The target is a DinB-like domain-containing protein from Chloroflexota.

Target sequence: MSEDTREQLISKLETSQRQLTALLNSVADNQDWQPSPDAWSFRYQAAHLATVEKEAYWDRVTRIAAGENPHFEPYFNTGRDFSQHELGNSLREWAVTRRKIIDFVRSLPQEKITLTGTHDTFGTITVLDVLQGMLDHDREHLGELTQLVADCRTEVQHS

Starting nanobody, numbered sequentially along the chain: QVQLQESGGGLVQSGGSLRLSCAASRNINIFSYMGWYRQAPGNQRELVASIVKSGRTFYVDSVKGRFTISRDIAENTVYLQMNSLNPEDTAVYYCKGYNTTSPSYAEYWGKGTQVTVSS

All structures and effects of mutation described here are computed predictions rather than measurements.

## Mutant 1

The binder carrying Tyr98 to Arg, Pro103 to Ala and Tyr105 to Ile, all in CDR3, is predicted to engage the target far less strongly than the baseline, which is the starting design. Tyr98 lies against target Pro74, Phe76 and Thr121 and hydrogen-bonds to Thr121, whereas Arg keeps only Phe76 and bonds to the Tyr75 backbone. Ala103 gives up most of proline's contact with target Ala39 and Trp40, although Ile105 reaches Trp40. The salt bridge from binder Lys96 to target Asp120 also disappears, and the losses apparently outweigh the gains.

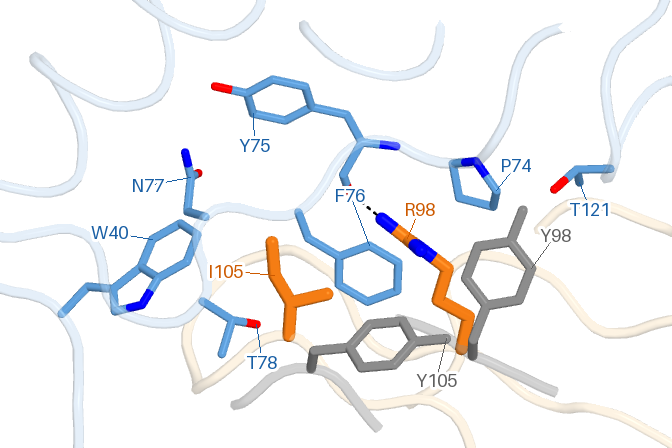
Tyr98 to Arg and Tyr105 to Ile (old side chains gray, new orange) near target Trp40, Tyr75, Phe76 and Thr121 (blue). Here and below, any dashes link polar atoms that lie close in one sampled model; a bond that most other predictions lack is treated as absent in the text.

## Mutant 2

With Phe58 to Gly, Lys96 to Asn and Tyr98 to Trp, the modelled complex weakens greatly, and no reliable pose emerges. Gly removes the CDR2 ring that meets target Phe122, and Asn cannot form the salt bridge to target Asp120. Either loss, or the bulk of Trp, could be responsible.

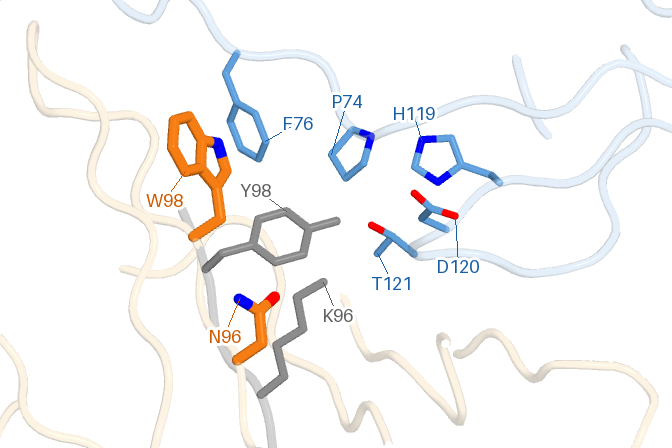
Tyr98 to Trp and Lys96 to Asn near target Pro74, Phe76, Asp120 and Thr121.

## Mutant 3

For Tyr98 to His with Ser104 to Lys, predicted binding is worse than the baseline. His98 retains only target Phe76, and the bridge from binder Lys96 to target Asp120 is again lost. Lys104 pairs with target Asp38, where Ser has no stable contact, but this evidently does not compensate.

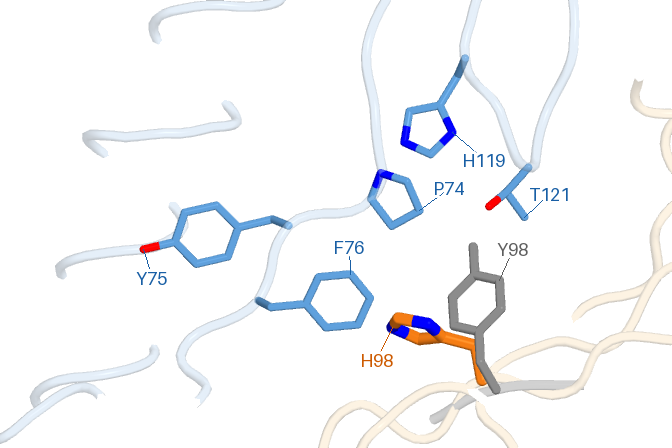
Tyr98 to His near target Pro74, Phe76 and Thr121.

## Mutant 4

Ser32 to Asp with Thr100 to Arg sharply lowers predicted affinity and leaves the pose uncertain. Ser32 in CDR1 hydrogen-bonds to target Glu140, which would probably repel Asp. Thr100 grazes target His48, Tyr75, Phe76 and His137, where Arg may be too large.

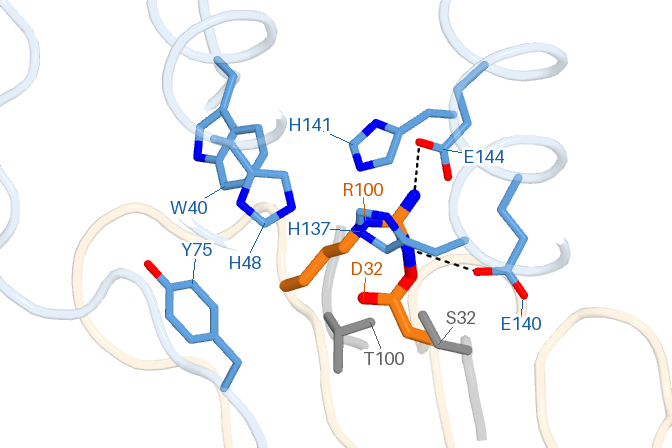
Thr100 to Arg and Ser32 to Asp near target His48, Tyr75, His137 and Glu140.

## Mutant 5

With Ser50 to Ile and Pro103 to Arg, the binder is expected to bind far worse, and it cannot be placed with confidence. Ile lacks the hydroxyl through which Ser50 in CDR2 bonds to the backbone of target Thr121. Arg replaces the compact, rigid ring lying against target Ala39 and Trp40. Their effects cannot be separated.

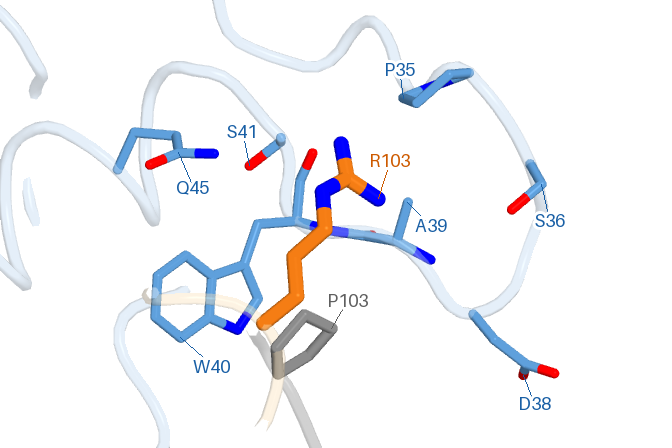
Pro103 to Arg, overlaid on the earlier pose, near target Asp38, Ala39 and Trp40.

## Mutant 6

When Phe58 to Leu is combined with Thr101 to Asp, predicted binding falls steeply, again without a dependable pose. Leu may cover target Phe122 less well than an aromatic ring does. Thr101 contacts target Glu140 and His141 and hydrogen-bonds to Glu144, so Asp would bring negative charge to an already acidic helix.

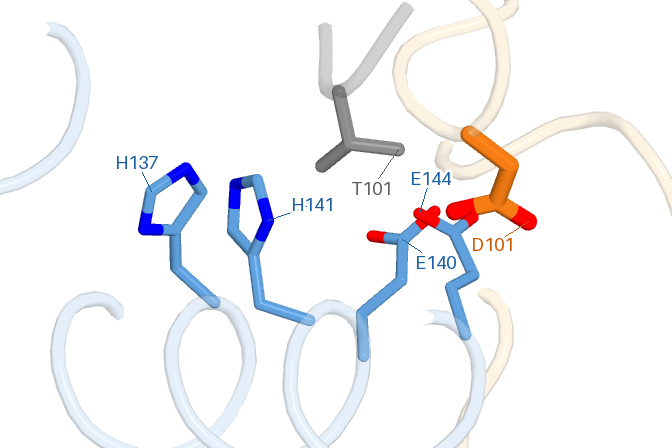
Thr101 to Asp, overlaid on the earlier pose, near target Glu140, His141 and Glu144.

## Mutant 7

The variant with Ser104 to Tyr and Tyr105 to Glu is predicted to engage the target more strongly than the baseline. Tyr104 reaches target Asp38, which Ser does not. Glu105 keeps the old contact with target Phe76, adds Trp40 and Asn77, and hydrogen-bonds to the Asn77 backbone. Together they seem to anchor CDR3 more broadly on the target's loops, and this mutant becomes the baseline.

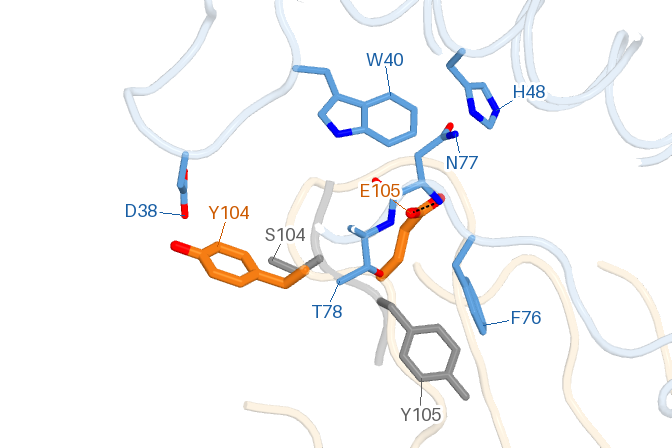
Tyr105 to Glu and Ser104 to Tyr near target Asp38, Trp40, Phe76 and Asn77.

## Mutant 8

Owing to Asn29 to Ser and Glu105 to Tyr, the predicted complex weakens. Neither residue at CDR1 position 29 makes a lasting contact. The restored Tyr105 only brushes target Thr78, losing glutamate's packing and backbone hydrogen bond, so this reversion is the likelier cause.

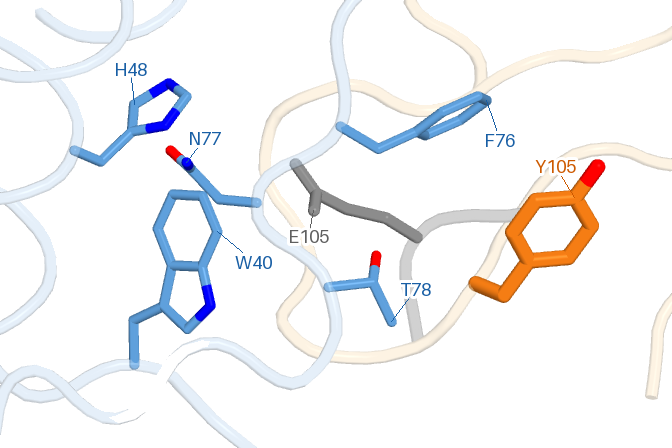
Glu105 to Tyr near target Trp40, Phe76, Asn77 and Thr78.

## Mutant 9

For Ala106 to Gly alone, computed binding is worse than the baseline. Both residues merely skim target Phe76, but contacts shift elsewhere. Binder Lys96, Tyr98 and Thr101 lose their polar links to target Asp120, Thr121 and Glu144, respectively, while Tyr98 and Ser102 gain bonds to the target backbone. Glycine's flexibility may let CDR3 settle differently.

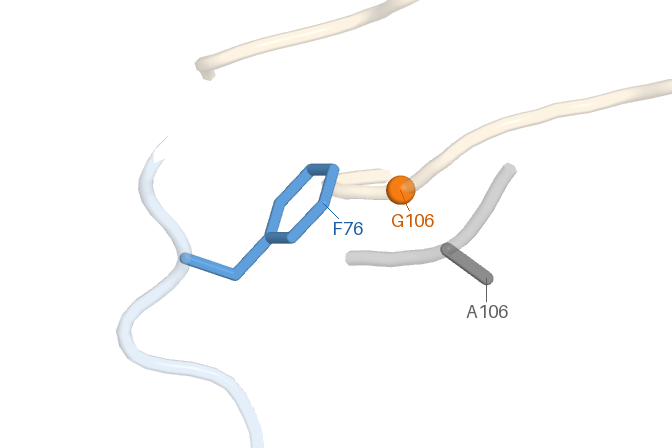
Ala106 to Gly beside target Phe76.

## Mutant 10

Thr101 to Asp with Ala106 to Val reduces predicted affinity. Asp101 hydrogen-bonds to target His48 and His137, but loses the bond to Glu144 and sits near the like charge of Glu140. Binder Ser32 also releases Glu140, and Val106 has no persistent contact. Repulsion is a plausible cause, consistent with mutant 6, though neither mutant isolates Asp101.

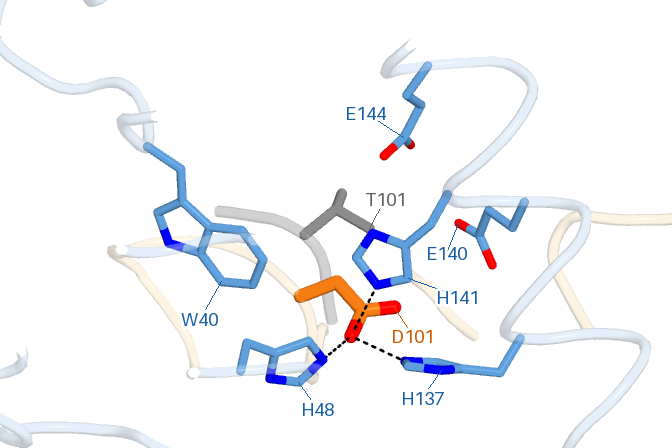
Thr101 to Asp near target His48, His137, Glu140 and Glu144.

## Mutant 11

With Glu105 to Arg, the binder ends up binding far worse in the prediction. Arg holds none of glutamate's contacts with target Trp40, Phe76 and Asn77, and the bridge from binder Lys96 to target Asp120 breaks. Backbone amide groups can donate hydrogen bonds to a carboxylate but not to Arg, which may explain why positive charge fails here despite the acidic residues elsewhere on the target.

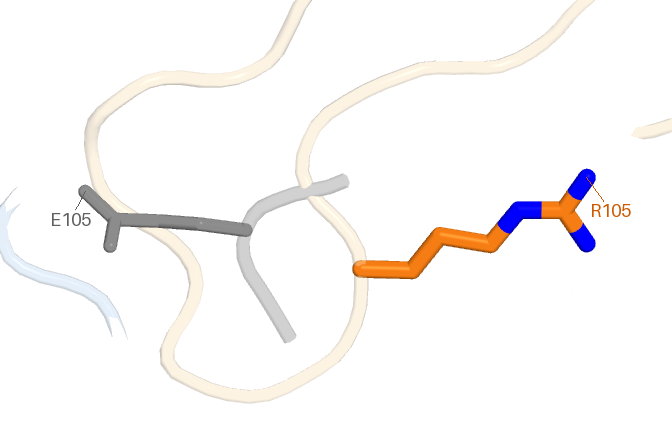
Glu105 to Arg, with the old binder overlaid on the new pose and no target residue near enough to be drawn.

## Mutant 12

When Val52 is changed to Ile, predicted binding improves. Val52 in CDR2 only just reaches target Phe122 and Asp136, whereas Ile rests against Asp136. The extra carbon probably fills a small gap without disturbing neighboring contacts. This mutant becomes the baseline.

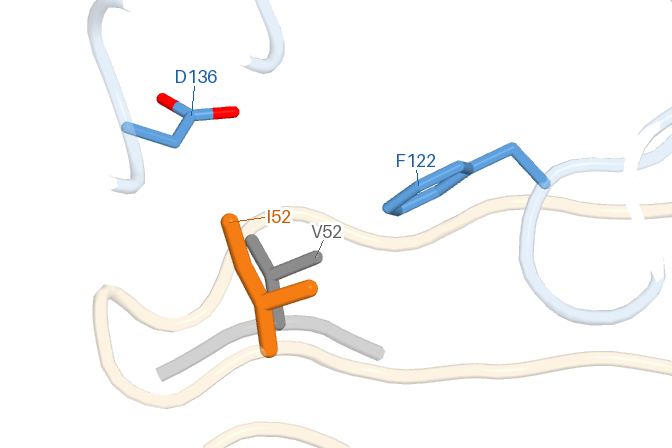
Val52 to Ile near target Phe122 and Asp136.

## Mutant 13

The variant with Phe58 to Asn, Lys96 to Asn and Tyr98 to Lys is predicted to engage the target far less strongly than the baseline, and yields no trustworthy pose. As in mutant 2, it lacks both the ring against target Phe122 and the lysine paired with Asp120. It also puts a charge beside nonpolar target Pro74 and Phe76. Any of these could contribute.

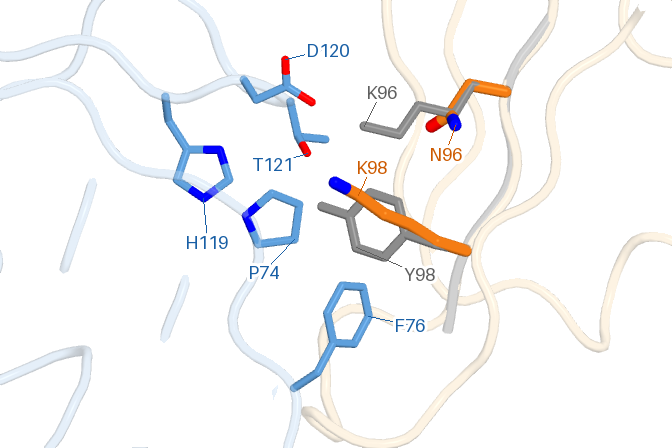
Tyr98 to Lys and Lys96 to Asn, overlaid on the earlier pose, near target Pro74, Phe76 and Asp120.

## Mutant 14

Owing to Ser32 to Asp alone, the computed complex weakens severely and has no well-defined pose. Replacing a hydrogen-bond donor to target Glu140 with a second carboxylate probably turns attraction into repulsion. This mutation could by itself account for mutant 4, leaving the effect of Arg100 unknown.

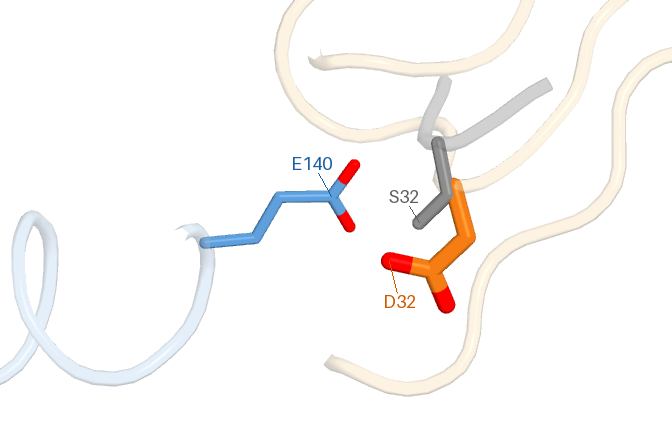
Ser32 to Asp beside target Glu140.

## Mutant 15

For Tyr98 to Val, Asn99 to Arg and Ala106 to Gly, predicted binding is better than the baseline. Val98 keeps the nonpolar contact with target Pro74 and Phe76 but gives up Thr121, while Arg99 and Gly106 scarcely reach Phe76. Binder Tyr104 gains a hydrogen bond to target Asp38, although binder Leu47 and Thr100 lose contacts. The contacts do not clearly explain the gain. Because Gly106 alone is unfavorable in mutant 9, its effect may depend on its neighbors, or the other mutations may outweigh it. All three are kept.

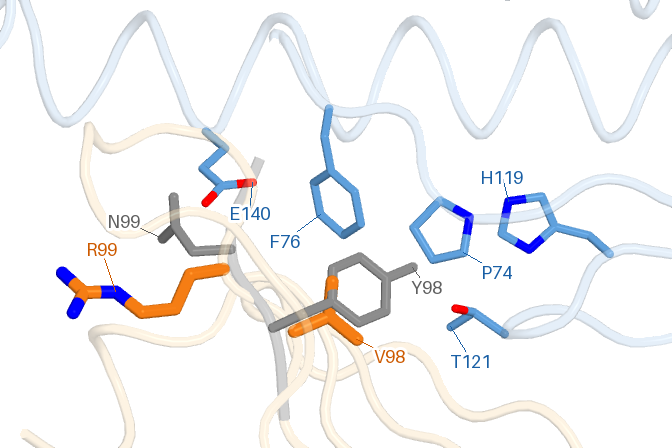
Tyr98 to Val and Asn99 to Arg near target Pro74, Phe76, Thr121 and Glu140.

## Final design and target preferences

Mutant 15 is the best design overall, with a confidently modelled interface and far better predicted binding than the start. It carries Val52 to Ile, Tyr98 to Val, Asn99 to Arg, Ser104 to Tyr, Tyr105 to Glu and Ala106 to Gly.

Final sequence: QVQLQESGGGLVQSGGSLRLSCAASRNINIFSYMGWYRQAPGNQRELVASIIKSGRTFYVDSVKGRFTISRDIAENTVYLQMNSLNPEDTAVYYCKGVRTTSPYEGEYWGKGTQVTVSS

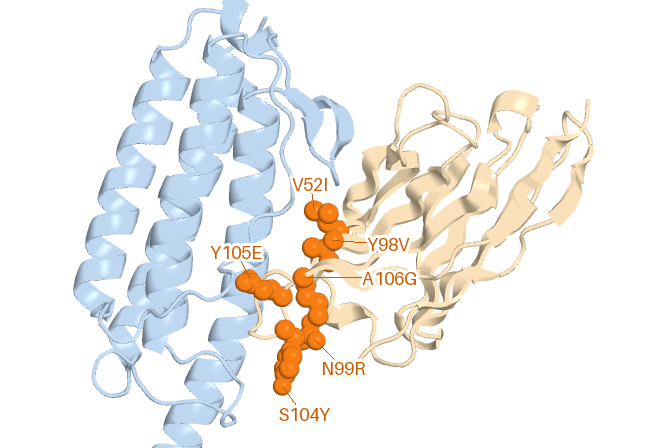
The final complex, with the target pale blue, the binder pale orange and the side chains that differ from the start as orange spheres.

Along the target's acidic helical face, the predictions favor hydroxyl donors and positive charges. Binder Ser32 and Thr101 bond to Glu140, Lys53 pairs with Glu140 and Glu144, and Arg56 pairs with Asp136, where Ile52 adds packing. Around target Asp120, Thr121 and Phe122, they favor retaining binder Lys96 for its salt bridge, Tyr37 and Ser50 for hydrogen bonds, and aromatic Tyr33 and Phe58 for packing.

On the target's loops, the favored binder has a nonpolar contact from position 98 to Pro74 and Phe76, for which Val suffices in the final combination. It also has Pro103 against Trp40, Tyr104 at Asp38, and Glu105 bonding to the backbone of Asn77 and Thr78.

The clearest changes to avoid are Asp at binder position 32 and Arg at 105. Asp101, Tyr105, basic residues at 98 and replacements of Ser50, Phe58, Lys96 or Pro103 also appear disfavored, though only on the evidence of combined mutations.